Biochemist: The target is an HTH araC/xylS-type domain-containing protein from Nautiliaceae.

Target sequence: MIEFKNKLTYIENKNQNTEFKPHFHQTYSFALITNGECEVMFNSKKITYKKNDFRIINPYEVHYVTKGIWEYKSIVLDTDTVNEITYEIANKKNLIFENKINSKELNGYFIKMYNNQEESIYFFFEKLLIYSRQTIHLPEKKLQSSLEYINSRFTDKIILEDLAALENLSKYHFLRLFKNQTGLTPHQYIIIKRLNYAIELMKKEKNLSIVATLAGFSDQSHFIKEFKKVFGFTPKH

Starting minibinder: DWLDFLEQFADAIEALEEQNRGAGQAQFLFDTLADAVASDDDYPVGSPEYDRMRRILERGFKALQRIQERERRR

Backbone model:
């Protein structure tokens, strides 16, 4: 049985983008737009959602809301839960779903799933799989090699020259492309990855010095400084 | 301990509410909190820890809503 700990209905307004930082999460976010309209920036691409559009944010997709007044119902699921379901249905894991889907049938299964009709989970994902692809070697996908490298090695020291070489670019051109495509510098992207991992580690590890080292920060002070820079408060323990 | 840490996110959102600013930062903090809660499988439904975790999420959500409502009126 899948437990939906964070089924949420939101109301949001259009004037939020001046303080927004592009960000990403380790989870899938599934949302049905129930009223109004919103605009979300994915990397460098803007997508507008209206009532009855279905919005998906995949793990590690840099995004932020640029404007809109809308209502939506949302379910957030970790990758292990999604992978378990998609593997059972189709022997597939680590899927990327389309960011915008307009499908009356999909929306219907989502609403049933949102209202705790457990069997609708499998019908929802069965339908959703039509709008999926594997993550491996997409044509014309920029930064794939460097993002994969960061995502697998972010707790280690990462040298900018190595990232640029993976894309066959100079450091300067790589920095500009990376910022243009993701909304973040490579350093900022790595820091966010490390901070998200540090938060995960804090579930079971009380010692912030150990958390900092395991997450790839030089020491506890470095971790606390970067955490405060990103989240605006100092983590207490 | 872990729940105390999660509560700091809700506290931070409420602090932004008092500062009359930061709707975008508030959304980011709330999304981070929601992500952490979604990834937590340690507390069964009905346990005191699960109930506290849901109350923390609700606190953060309501503070976010009040910030967003205020921004809409401006």
């Amino acid at each position: 049985m899948i437990e939906f700990k964070n089924k949420l209905t939101y109301i949001e307004n259009k004037n939020q983008n001046t303080e927004f930082k592009p960000h990403f999460h380790q989870t899938y976010s599934f949302a049905l737009i129930t009223n109004g309209e919103c605009e979300v920036m994915f990397n460098s691409k803007k997508i507008t959602y209206k009532k009855n559009d279905f919005r998906i944010i995949n793990p590690y997709e840099v995004h932020y809301v640029t404007k809109g007044i809308w209502e939506y119902k949302s379910i957030v699921l970790d990758t292990d839960t999604v992978n378990e379901i998609t593997y059972e249905i189709a022997n597939k894991k680590n899927l990327i779903f389309e960011n915008k889907i307009n499908s009356k049938e999909l929306n219907g299964y989502f609403i049933k799933m949102y209202n705790n009709q457990e069997e609708s989970i499998y019908f929802f994902f069965e339908k959703l799989l039509i709008y999926s692809r594997q993550t491996i070697h997409l044509p014309e996908k920029k930064l794939q090699s460097s993002l994969e490298y960061i995502n697998s090695r972010f707790t280690d020291k990462i040298i900018l020259e190595d990232l640029a070489a993976l894309e066959n670019l100079s450091k300067y051109h790589f920095l500009r492309l990376f910022k243009n495509q993701t909304g973040l510098t490579p350093h900022q992207y790595i820091i966010i990855k490390r901070l998200n991992y540090a938060i995960e580690l804090m579930k079971k590890e009380k010692n912030l010095s150990i958390v900092a080292t395991l997450a790839g920060f030089s020491d506890q002070s470095h971790f606390i400084k970067e955490f405060k820079k990103v989240f605006g408060f100092t983590p207490k323990h | 301990d872990w729940l105390d840490f999660l509560e700091q996110f809700a506290d931070a959102i409420e602090a932004l509410e008092e500062q009359n600013r930061g709707a975008g930062q508030a959304q980011f903090l709330f999304d981070t909190l929601a992500d952490a809660v979604a990834s937590d499988d340690d507390y069964p439904v009905g346990s005191p820890e699960y109930d506290r975790m849901r109350r923390i999420l609700e606190r953060g959500f309501k503070a976010l809503q009040r910030i967003q409502e205020r921004e809409r009126r401006r």

Structural biologist: Every structure and binding outcome here comes from prediction, and nothing is measured.

Biochemist: What does F30M+S39V+R54M+L64K do?

Structural biologist: Predicted binding is about the same, so the parent stays. The binder's Met54 lies against target Ile2, Glu3 and Phe4, where Arg54 only grazed Phe4. Met30 and Lys64 make glancing contacts, and Val39 sits as loosely near target Thr27, Asp78 and Lys203 as serine did. These additions seem to count for little.

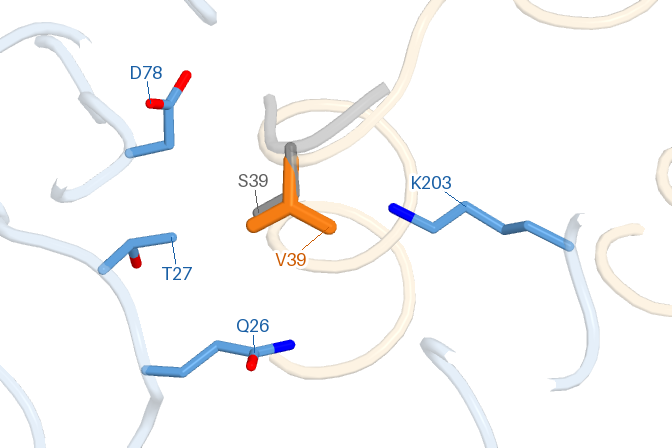
S39V is shown near target Gln26, Thr27, Asp78 and Lys203, with the old side chain gray, the new one orange and target residues blue. These views use one predicted model apiece and draw its polar contacts as dashes; the text goes by what most predictions agree on, which may be fewer bonds.

Biochemist: And F9Q+D31E+R54Q+R72L?

Structural biologist: That variant is expected to be a far weaker binder, with no reliable placement on the target. The parent's Phe9, in helix 1, rests against target Phe231 and Phe233, while the other three positions make little or no contact. Putting a polar amide against those rings is the likeliest cause, though it isn't isolated.

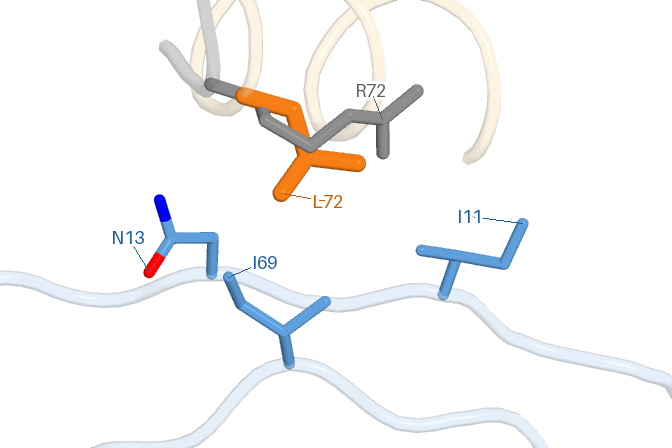
R72L is shown with target Ile11, Asn13 and Ile69.

Biochemist: What about F9M+A38I+Y43F+E69L?

Structural biologist: Predicted affinity is much lower. Met9 still reaches target Phe231 and Phe233, Ile38 meets target Val76 as alanine did, and binder positions 43 and 69 stay off the interface. Binder Gln25 loses its hydrogen bond to the Phe231 backbone, while Gln8 gains one to the backbone of target Thr234. A flexible methionine may replace a flat ring poorly, but the contacts don't explain so large a drop.

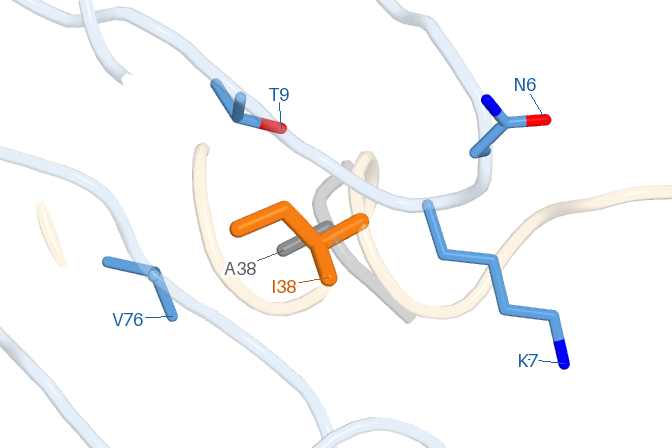
A38I is shown with target Asn6, Lys7, Thr9 and Val76.

Biochemist: How does F5M+F9A+F30P+R54F fare?

Structural biologist: Predicted binding is far weaker, and the complex has no dependable arrangement. Two interface rings go at once: binder Phe9, and Phe5, which covered target Ile199, Met202 and Phe227. Proline at binder position 30 could also disrupt helix 2, so there are several plausible causes.

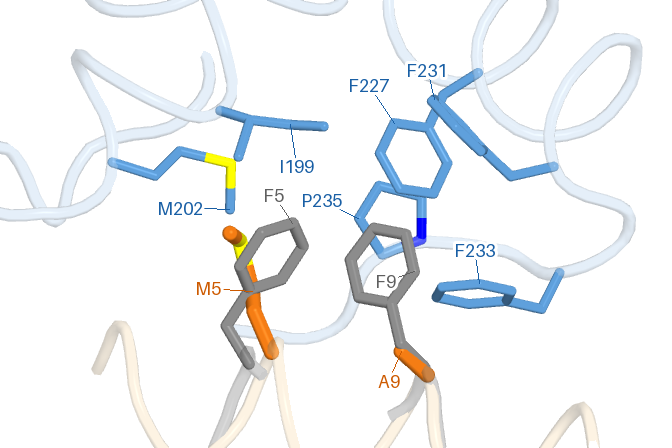
F5M+F9A is laid onto the parent's pose, with target Ile199, Met202, Phe227, Phe231, Phe233 and Pro235.

Biochemist: What happens with L29A+M53Q?

Structural biologist: The pair is expected to hurt badly. Binder Leu29 leaned on target Phe231, and alanine no longer holds that contact. The binder shifts, and its Gln25 loses the bond to the Phe231 backbone. Position 53 has no lasting target contact either way, which points toward the lost leucine.

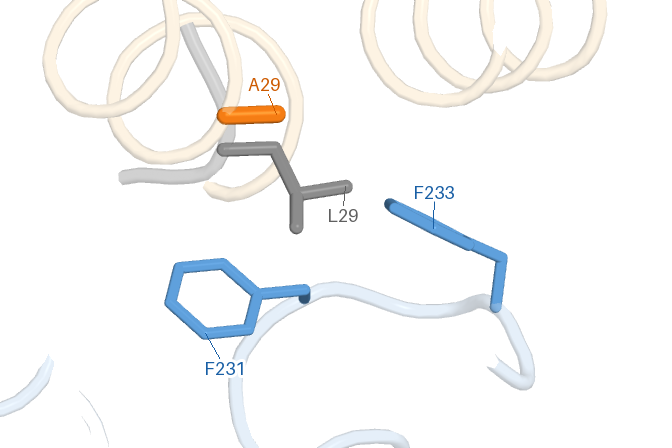
L29A is shown with target Phe231 and Phe233.

Biochemist: And D40Y+F61Q?

Structural biologist: Predicted binding is stronger, and this becomes the parent. Tyr40 rests against target Lys203 as aspartate did, now offering a ring to the lysine's long chain. Gln61 hydrogen-bonds to the backbone of target Lys5, which a phenylalanine side chain cannot do. The binder also repositions, adding hydrogen bonds from its Asp35 to the target's Gln26 backbone and from its Ser39 to Lys203. Either mutation could be responsible.

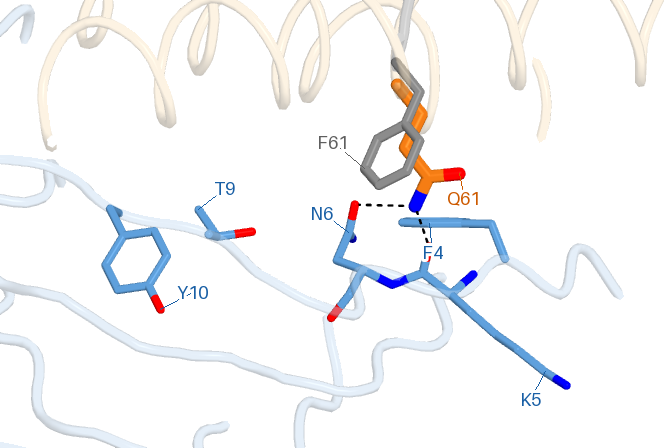
F61Q is shown with target Phe4, Lys5, Asn6, Thr9 and Tyr10.

Biochemist: What does F9D+Q27L+F30T+A36F do to that parent?

Structural biologist: Predicted affinity falls steeply, and the binder finds no convincing position. Asp9 would put a charge against target Phe231 and Phe233, which is probably costly. The binder also gives up Phe30, which in this parent contacts target Phe4, and adds bulk at position 36, close to target Ile199 and Lys203. Gln27 had only light contacts to lose.

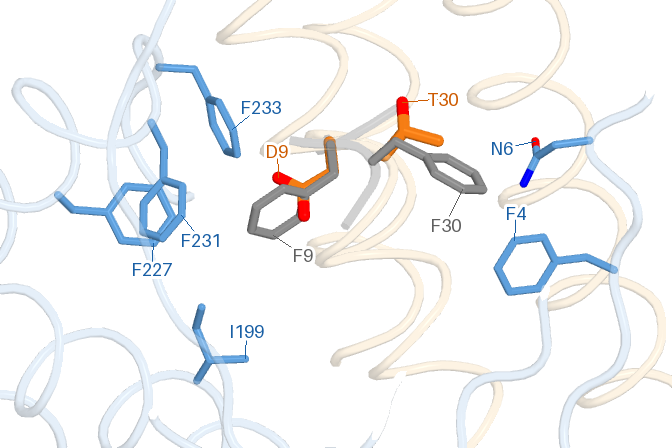
F9D+F30T is laid onto the parent's pose, with target Phe4, Asn6, Ile199, Phe227, Phe231 and Phe233.

Biochemist: What about D35S+A38V?

Structural biologist: Predicted affinity is essentially unchanged, so neither is kept. Binder Asp35 hydrogen-bonded to target Thr27 and the backbones of Gln26 and Thr27, whereas the shorter serine just brushes that loop. Binder Gln25 also loses its bond to the Phe231 backbone. Val38 keeps alanine's contact with target Val76 and adds Lys5. A gain may offset a loss, or both mutations may matter little.

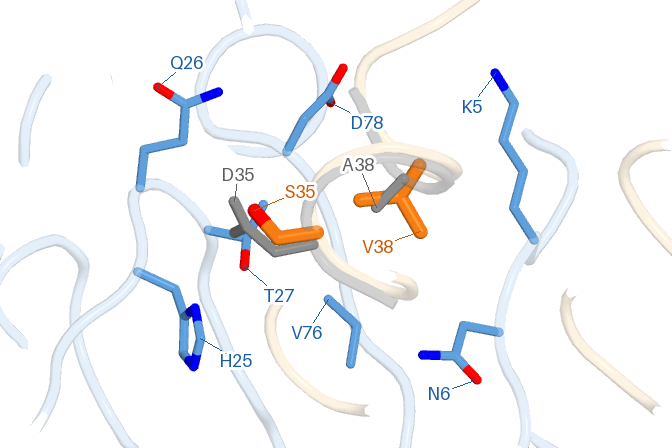
D35S+A38V is shown with target Lys5, Asn6, His25, Gln26, Thr27, Val76 and Asp78.

Biochemist: How about A12L+Q27V+D31Q+Q61E?

Structural biologist: It is expected to be a weaker binder. Leu12 adds target Gly232 to alanine's contact with Phe233, and Val27 meets target Phe20. But Gln31 lacks aspartate's hydrogen bond to target His23, and Glu61 loses the one to the Lys5 backbone. The binder moves, and its Asp35 trades the backbone bonds to target Gln26 and Thr27 for a bond to His25. The new nonpolar contacts apparently don't make up for the polar losses.

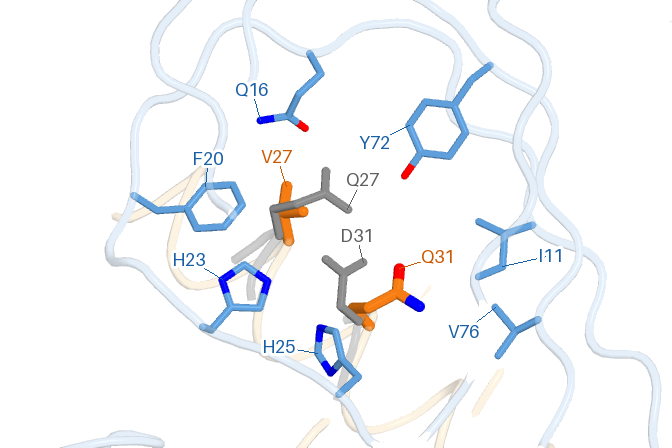
Q27V+D31Q is shown with target Ile11, Gln16, Phe20, His23, His25, Tyr72 and Val76.

Biochemist: And D1S+A38V+D41S+M53Q?

Structural biologist: These are expected to help, and all four carry into the new parent. As the binder shifts, Val38 nestles among target Asn6, Thr27, Val76, Leu77 and Asp78, where alanine reached only Val76. Binder Ser39 switches its hydrogen bonding from target Lys203 to Gln26, and Tyr40 bonds to Gln26 too. Ser1 skims target His237 as aspartate did, while Ser41 and Gln53 make no lasting contact. The snug valine is an attractive explanation, but it brought no net gain alongside D35S, so it may depend on its neighbours.

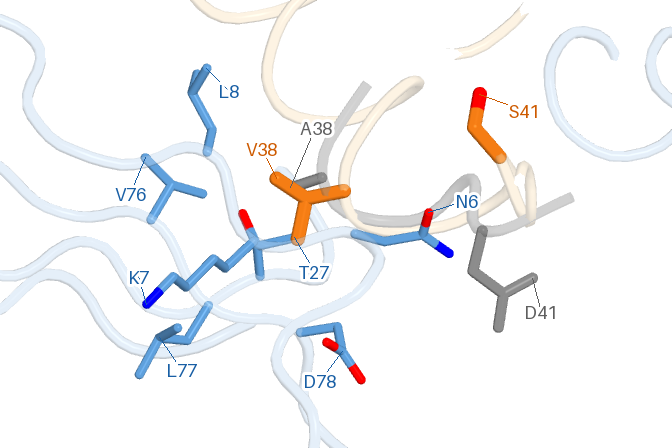
A38V+D41S is shown with target Asn6, Lys7, Leu8, Thr27, Val76, Leu77 and Asp78.

Biochemist: What comes of F28Y+L57Y?

Structural biologist: Predicted binding is much weaker. Tyr28 keeps phenylalanine's contacts with target His23, Val230 and Phe231 and adds His25, while Tyr57 grazes target Leu8. The contacts don't account for the drop. Perhaps the hydroxyl at 28 is buried without a partner, or the larger residue at 57 disturbs the binder's fold.

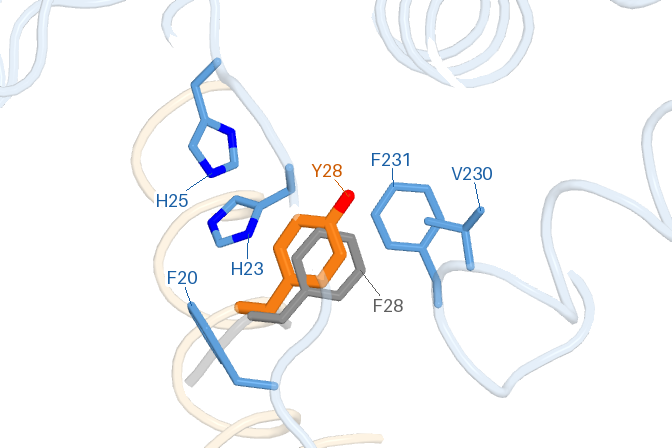
F28Y is shown with target Phe20, His23, His25, Val230 and Phe231.

Biochemist: What about F9E+F30I+D31N+Y40E?

Structural biologist: This is expected to be a far weaker binder, and its placement is uncertain. Glu9 would bring a charge to the target's Phe231 and Phe233. Glu40 replaces a tyrosine that bonded to target Gln26 and lay against Glu200, so it may also face repulsion. Binder positions 30 and 31 had little contact in this parent.

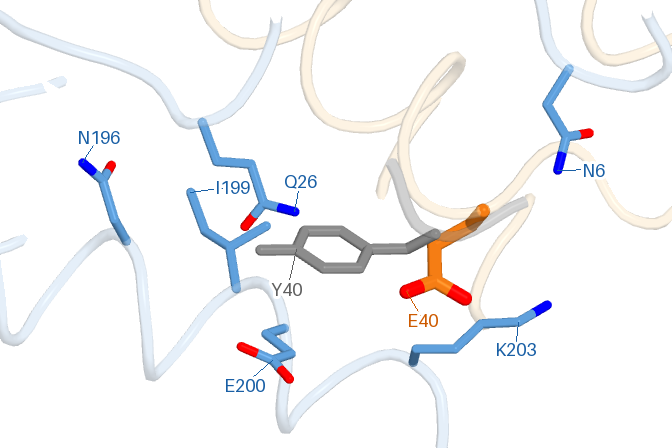
Y40E is laid onto the parent's pose, with target Asn6, Gln26, Asn196, Ile199, Glu200 and Lys203.

Biochemist: And W2E+E71Q?

Structural biologist: Predicted affinity is far lower. Binder Trp2 spread across target Ile199, Met202 and Lys203, and glutamate retains only the lysine. The binder's Ser39 also loses its bond to target Gln26, and its Gln71 merely brushes target Asn15. Uncovering the two hydrophobic side chains probably costs more than an opposite charge near Lys203 returns.

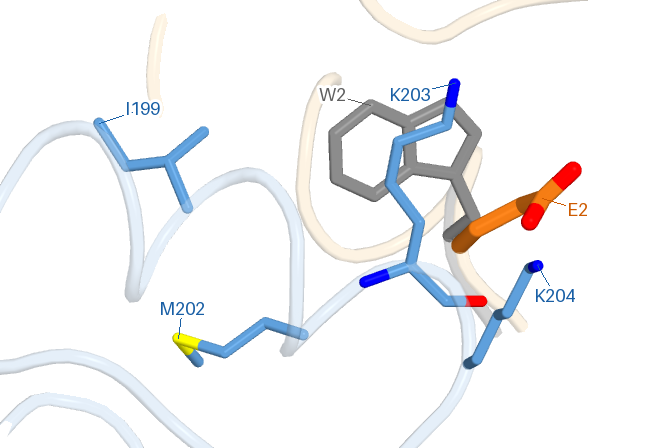
W2E is shown with target Ile199, Met202, Lys203 and Lys204.

Biochemist: How does S1H+A12I+G24N+R72T compare?

Structural biologist: The set is expected to hurt substantially. His1 stays loosely beside target His237, and Ile12 meets Phe233 as alanine did. Asn24 and Thr72 gain contacts with target Thr18 and Lys14, respectively, but binder Gln25 loses its hydrogen bond to the target's Val230 backbone. Extra bulk at 12 or 24 may unsettle that region, though the contacts give no clear cause.

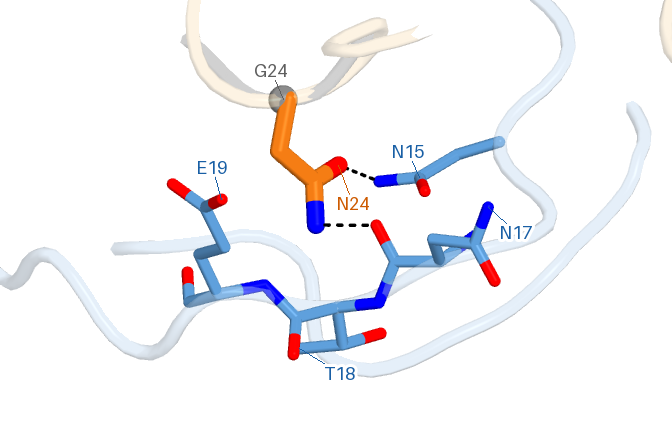
G24N is shown with target Asn15, Asn17, Thr18 and Glu19.

Biochemist: What does T32L+V38G+S39M+D42N do?

Structural biologist: Predicted binding is much weaker, with no trustworthy docked position. Glycine removes the binder's Val38 side chain from its niche by target Val76 and Leu77, and may loosen helix 2. Methionine cannot reproduce Ser39's hydrogen bond to target Gln26, and Leu32 might crowd Phe231, where threonine fitted. Binder Asp42 only grazed target Lys5. The causes can't be separated.

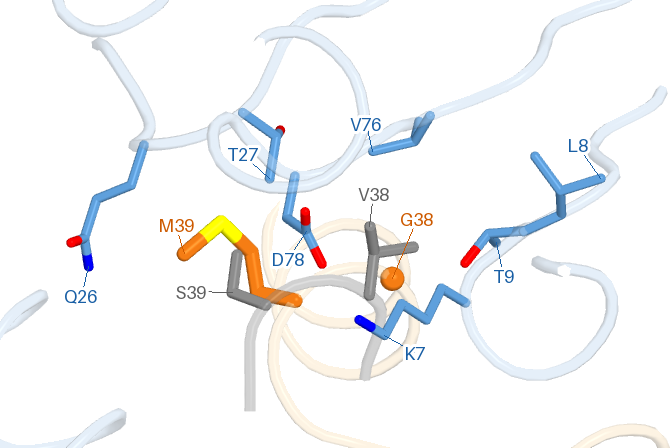
V38G+S39M is shown with target Lys7, Leu8, Thr9, Gln26, Thr27, Val76 and Asp78.

Biochemist: Which design is best overall?

Structural biologist: The one carrying D1S+A38V+D40Y+D41S+M53Q+F61Q. It is expected to be a much stronger binder than the start, and its interface is predicted with confidence.

Best design: SWLDFLEQFADAIEALEEQNRGAGQAQFLFDTLADAVVSYSDYPVGSPEYDRQRRILERGQKALQRIQERERRR

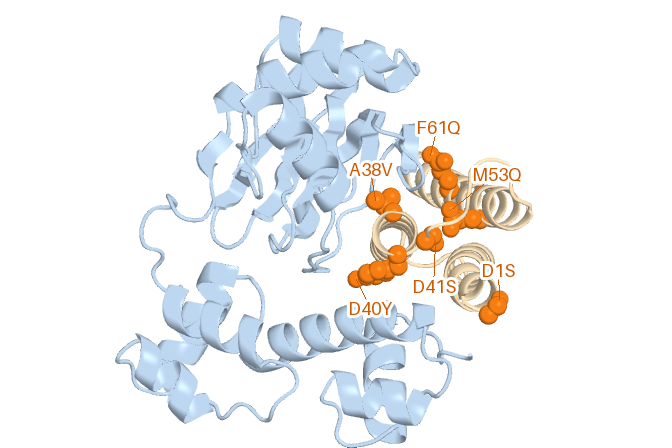
The whole final complex is shown with the target pale blue, the binder pale orange and the side chains that differ from the start as orange spheres.

Biochemist: What does this target want from a binder?

Structural biologist: The predictions favor large hydrophobic side chains over the target's Ile199, Met202, Phe227, Phe231 and Phe233. Binder helix 1 supplies Trp2, Phe5 and Phe9, and helix 2 surrounds Phe231 with Phe28, Leu29 and the smaller Thr32. At the edges, binder Gln8 and Gln25 hydrogen-bond to the backbones of target Lys236 and Val230.

Further along helix 2, they favor a compact nonpolar Val38 by target Val76 and Leu77, with Asp35, Ser39 and Tyr40 hydrogen-bonding to the target's Gln26 and Thr27 loop. Asp35 may be replaceable.

They argue against charge at binder positions 2 and 9, any tested replacement of Phe9, and shrinking Leu29. Enlarging Ala12, adding a hydroxyl to Phe28, or putting proline or glycine within helix 2 also looks risky. Every variant combines mutations, so these preferences are inferences, and extra contacts alone don't ensure higher predicted affinity.